The target was a bacterial GTP pyrophosphokinase, (p)ppGpp synthetase II, possibly just one domain of it. The site was a largely helical, acid-rich surface with an adjoining loop, and the binder was an antibody Fv.

Target sequence: MYLFDSLKEVATQYLPESQIEALRQAYLIARDAHEGQTRSSGEPYIIHPIAVARILAEMRLDYETLMAALLHDVIEDTEVTKEDLDSRFGSTVAELVDGVSKLDKLKFRDRKEAQAENFRKMIMPWPMISA

Starting design: VH: EVQLVESGGGLVQPGGSLRLSCAASGYFVKTLDIHWVRQAPGKGLEWVGMISLRNGKTRFNPNFKDRFTISADTSKNTAYLQMNSLRAEDTAVYYCATDDLIIGILDYWGQGTLVTVSS VL: DIQMTQSPSSLSASVGDRVTITCKSSQSITGSKTGKNRLAWYQQKPGKAPKLLIYWALNLESGVPSRFSGSGSGTDFTLTISSLQPEDFATYYCQQSYSDPWTFGQGTKVEIK

All structures and outcomes here came from computational models of the complex, and none was measured. Numbering runs sequentially along each chain rather than following an antibody scheme.

At the start, heavy-chain D33 and D99 formed salt bridges with target R88, while heavy-chain L101 and I102 packed around target I29. Light-chain residues 32 to 34 hydrogen-bonded to the target loop at E79.

Round 1 made light-chain K33D in CDR-L1, and predicted affinity decreased sharply. The lysine had lain against target T78 and E79, hydrogen-bonding to the I75 backbone and, through its own backbone, to E79. The variant could not be placed reliably, so its contacts were unknown. A short, negative side chain was probably a poor match for this acidic stretch, and K33 stayed.

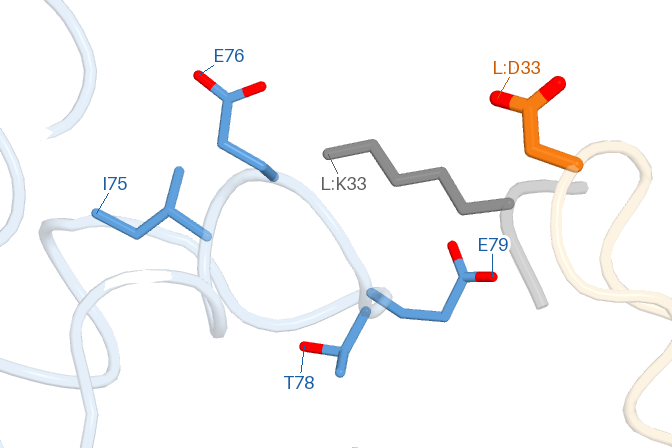
Light-chain K33D, overlaid on the earlier design's pose, with the old side chain gray, the new one orange and target I75, E76, T78 and E79 blue. The close-ups each come from a single predicted structure, whose polar contacts are dashed; the text follows the consensus of the predictions, so the two can differ.

In round 2, light-chain T34S in CDR-L1 ranked higher and became the working design. Serine gave up threonine's packing against target T78 and E79 but kept the backbone and side-chain hydrogen bonds to E79. Light-chain R38 also gained a salt bridge with that glutamate. Removing the methyl group may have let the loop settle into a better arrangement while preserving the hydroxyl.

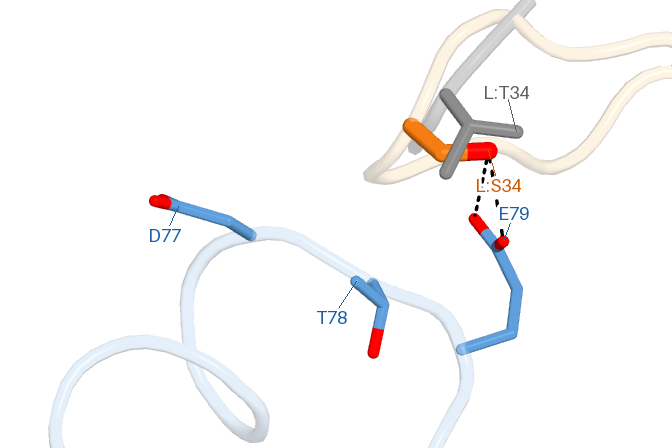
Light-chain T34S beside target D77, T78 and E79.

Heavy-chain F28H in CDR-H1, tried in round 3, came out behind in the prediction and was dropped. Phenylalanine had rested on target E21, A22 and Q25; histidine hydrogen-bonded to E21 but no longer covered A22. Among several shifts elsewhere, heavy-chain D99 exchanged its salt bridge with target R88 for a backbone hydrogen bond. Either the smaller, more polar ring or that lost charge pair could have accounted for the decline.

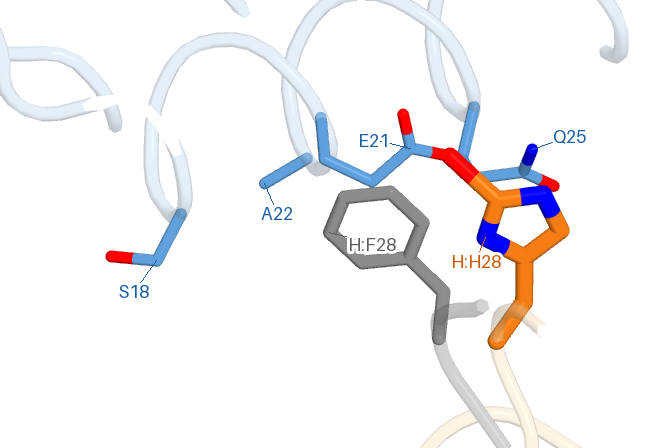
Heavy-chain F28H with target S18, E21, A22 and Q25.

Round 4 introduced heavy-chain I102F in CDR-H3, which ranked far lower. Isoleucine had fitted against target I29, D32, A33 and T78, whereas the phenylalanine variant yielded no dependable binding geometry. The larger, rigid ring may not have fitted where a compact branched chain did. I102 was retained.

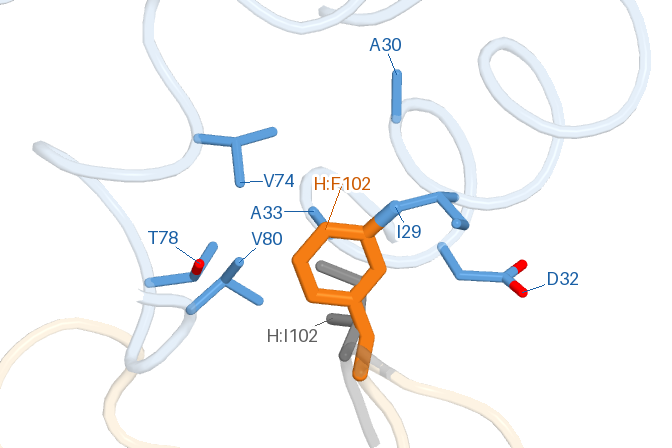
Heavy-chain I102F among target I29, D32, A33, V74, T78 and V80.

With light-chain S34N in round 5, predicted affinity decreased steeply. Serine's hydrogen bonds to target E79 disappeared, and asparagine only grazed D77, T78 and E79. The salt bridge from light-chain R38 to E79 went too. Together with the threonine result, this suggested that the position suited a hydroxyl on the smallest possible side chain, and serine stayed.

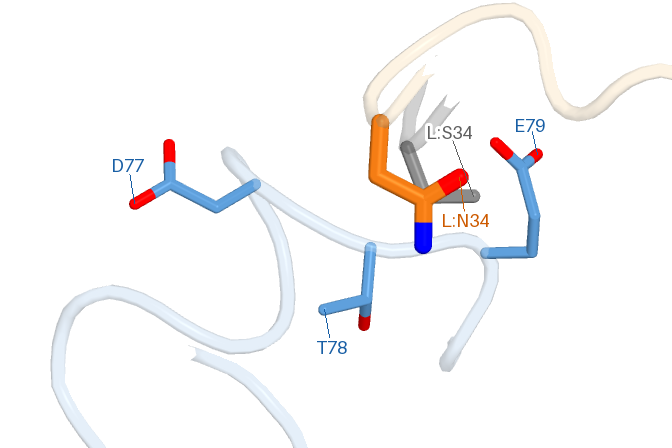
Light-chain S34N next to target D77, T78 and E79.

Round 6 tested heavy-chain I103R in CDR-H3, which came out ahead in the prediction and was carried forward. Isoleucine had only brushed target D32, and arginine made no consistent contact, although heavy-chain Y27 gained a hydrogen bond to target E21. Positive charge near an acidic surface may have helped, but the contacts at the mutated position did not explain the gain.

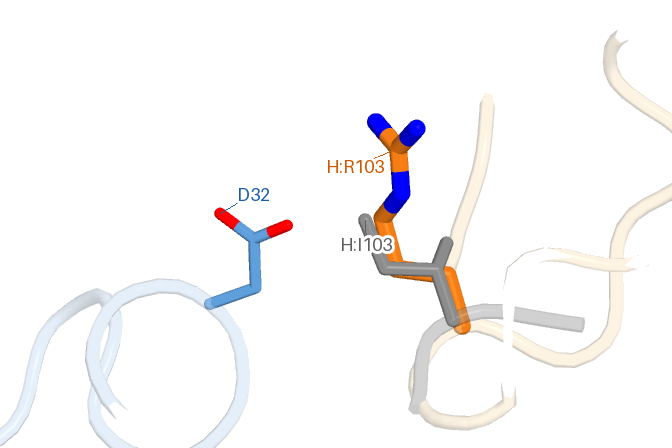
Heavy-chain I103R near target D32.

Round 7 combined heavy-chain K57R in CDR-H2 with heavy-chain D100N in CDR-H3; predicted affinity increased, and both joined the working design. Where lysine had made no lasting contact, R57 formed a salt bridge with target D84, packed against E83 and hydrogen-bonded to S87. D100 had sat close to the similarly charged target D32, which neutral N100 touched only lightly.

Heavy-chain R103 now formed salt bridges with target D32 and E35. Around target S87, heavy-chain N55 gained packing, while heavy-chain D33 and S52 lost hydrogen bonds to its side chain. Arginine's broad charged head and the relief of repulsion were both plausible contributors, but neither mutation was tested alone.

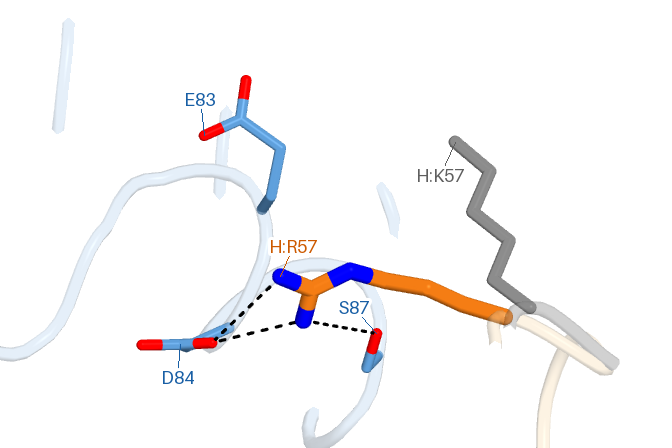
Heavy-chain K57R with target E83, D84 and S87.

In round 8, heavy-chain Y27L in CDR-H1 and light-chain K33H together left the ranking about where it was, and neither was kept. Leucine lost tyrosine's hydrogen bond and packing with target E21. Histidine preserved lysine's contacts, adding a hydrogen bond to the backbone of target T78 and packing against E76. A loss and a gain may have cancelled, or both may have been minor.

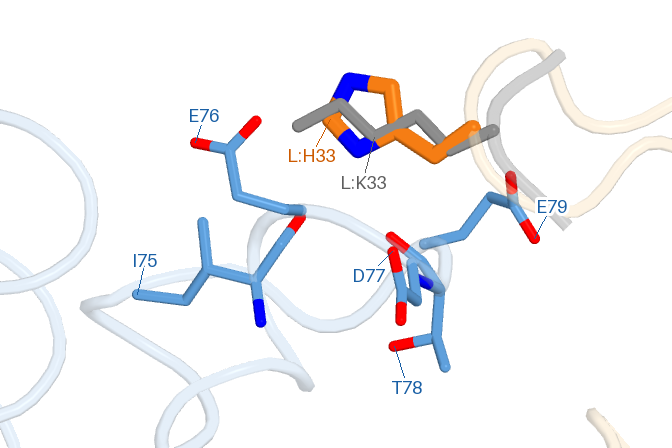
Light-chain K33H along target I75, E76, D77, T78 and E79.

Heavy-chain T31S in CDR-H1 followed in round 9, with essentially no change in predicted affinity. Serine kept threonine's packing and backbone hydrogen bond with target R88 and added a bond to that residue's backbone. Elsewhere, heavy-chain R57 lost its hydrogen bond to target S87. The methyl group appeared dispensable, but the working design kept T31.

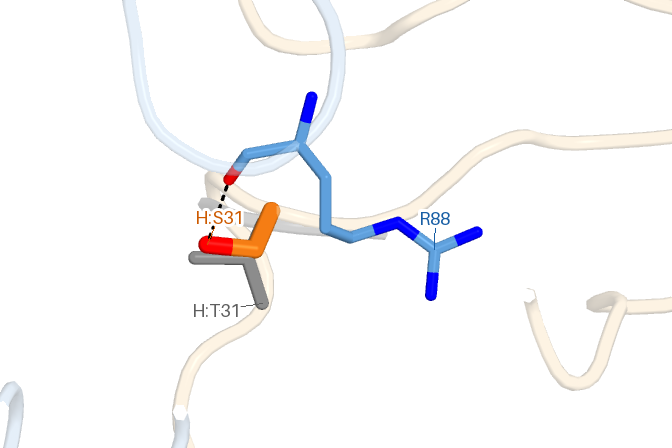
Heavy-chain T31S beside target R88.

Round 10 made heavy-chain F28Y, which came out level in the prediction and was not adopted. In the working design, phenylalanine lay against target E21 and Q25; tyrosine covered both and also reached A22. In light of the histidine result, the six-membered ring seemed to be the useful feature, with the hydroxyl adding little.

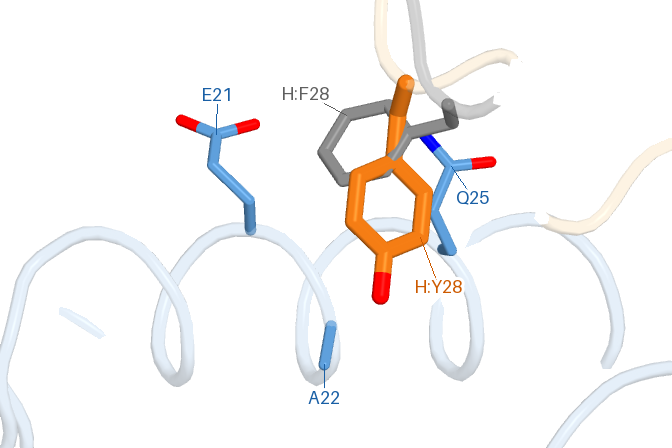
Heavy-chain F28Y with target E21, A22 and Q25.

Light-chain S32P in CDR-L1, the mutation in round 11, ranked alongside the working design and was set aside. Serine's backbone hydrogen bond to target E79 gave way to simple packing, consistent with proline's constrained backbone and missing amide hydrogen. The bond from heavy-chain R57 to target S87 was also lost. Neighboring light-chain residues presumably held E79 well enough.

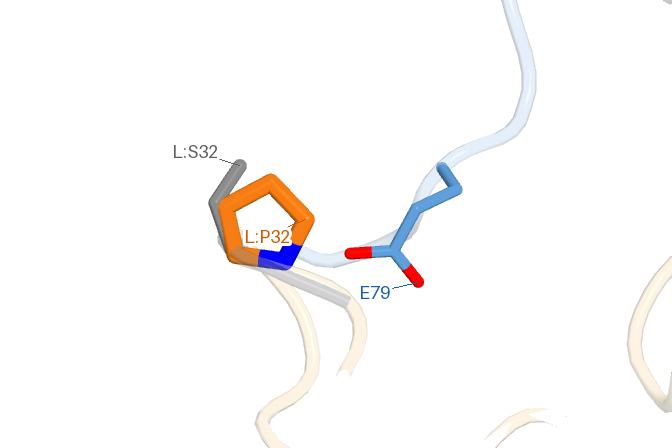
Light-chain S32P next to target E79.

Round 12 paired heavy-chain R54Q and T58I in CDR-H2, and predicted affinity hardly moved. Arginine had lain across target S87, F89 and G90, whereas glutamine met S87 and R88. Neither residue at position 58 engaged the target consistently. Heavy-chain N55 gained a hydrogen bond to target D86 as heavy-chain R57 lost its bond to S87. The charge at position 54 seemed unnecessary in this pairing, and neither mutation was carried forward.

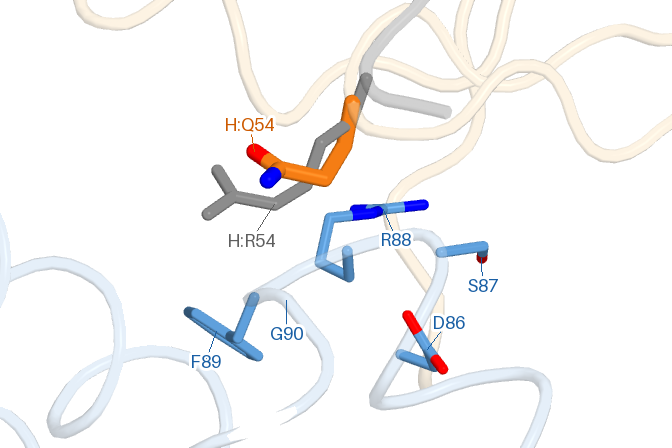
Heavy-chain R54Q with target D86, S87, R88, F89 and G90.

In round 13, heavy-chain T31Y ranked about the same as the working design. Tyrosine preserved threonine's contacts with target R88 and extended to A22 and F89. However, heavy-chain R54 lost its packing against target S87 and G90, and heavy-chain R57 its hydrogen bond to S87. The ring may simply have traded one set of contacts for another, and T31 remained.

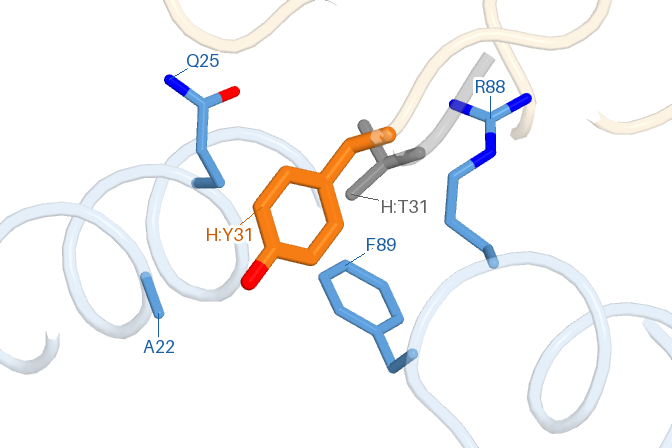
Heavy-chain T31Y among target A22, Q25, R88 and F89.

Round 14 combined heavy-chain F28Y with light-chain N59Y in CDR-L2, and the pair came out roughly even in the prediction. Y28 covered target E21 and Q25 as phenylalanine had. Y59 packed against target E35, which asparagine had only skimmed, and light-chain K36 gained a hydrogen bond to the E35 backbone. Heavy-chain R57 again lost its bond to target S87. The extra contact brought no evident net benefit, and neither mutation was kept.

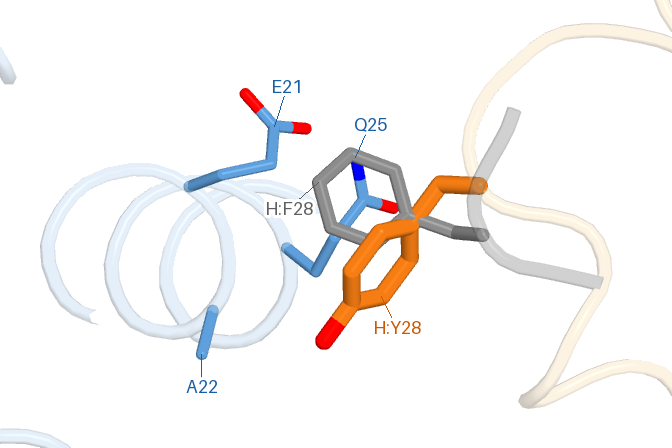
Heavy-chain F28Y beside target E21, A22 and Q25.

The best design overall was the one from round 7, carrying light-chain T34S and heavy-chain K57R, D100N and I103R. It ranked far higher than the start, and its interface was predicted with confidence.

Final design: VH: EVQLVESGGGLVQPGGSLRLSCAASGYFVKTLDIHWVRQAPGKGLEWVGMISLRNGRTRFNPNFKDRFTISADTSKNTAYLQMNSLRAEDTAVYYCATDNLIRGILDYWGQGTLVTVSS VL: DIQMTQSPSSLSASVGDRVTITCKSSQSITGSKSGKNRLAWYQQKPGKAPKLLIYWALNLESGVPSRFSGSGSGTDFTLTISSLQPEDFATYYCQQSYSDPWTFGQGTKVEIK

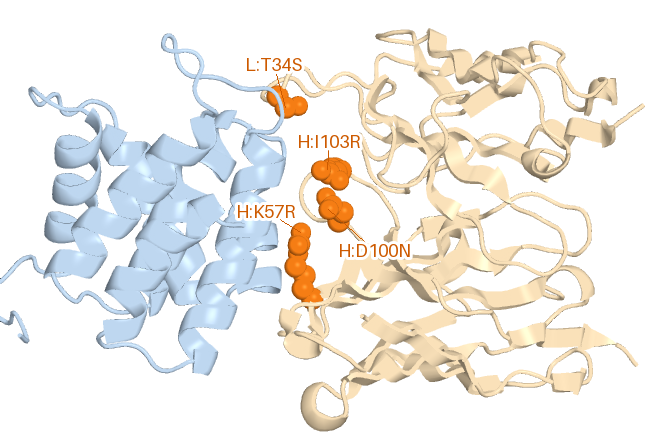
The whole final complex, with the target pale blue, the binder pale orange and the side chains that differ from the start as orange spheres.

Overall, the predictions favored a compact hydrophobic center surrounded by complementary charges. Heavy-chain L101 and I102 supplied aliphatic packing around target I29, and the acidic heavy-chain D33 and D99 held target R88, although only I102 among these was varied. The target's acids were best met by arginines at heavy-chain 57 and 103, facing D84 and the D32 and E35 pair respectively, together with a neutral residue at heavy-chain 100. Target E79 was best served by a small hydroxyl side chain at light-chain 34, supported by light-chain R38, while light-chain Y55 and W56 lay against target E35. Heavy-chain 28 suited phenylalanine or tyrosine.

Heavy-chain 31 and light-chain 32 tolerated the substitutions tried without gaining from them. The predictions disfavored histidine at heavy-chain 28 and, much more strongly, aspartate at light-chain 33, asparagine at light-chain 34 and phenylalanine at heavy-chain 102.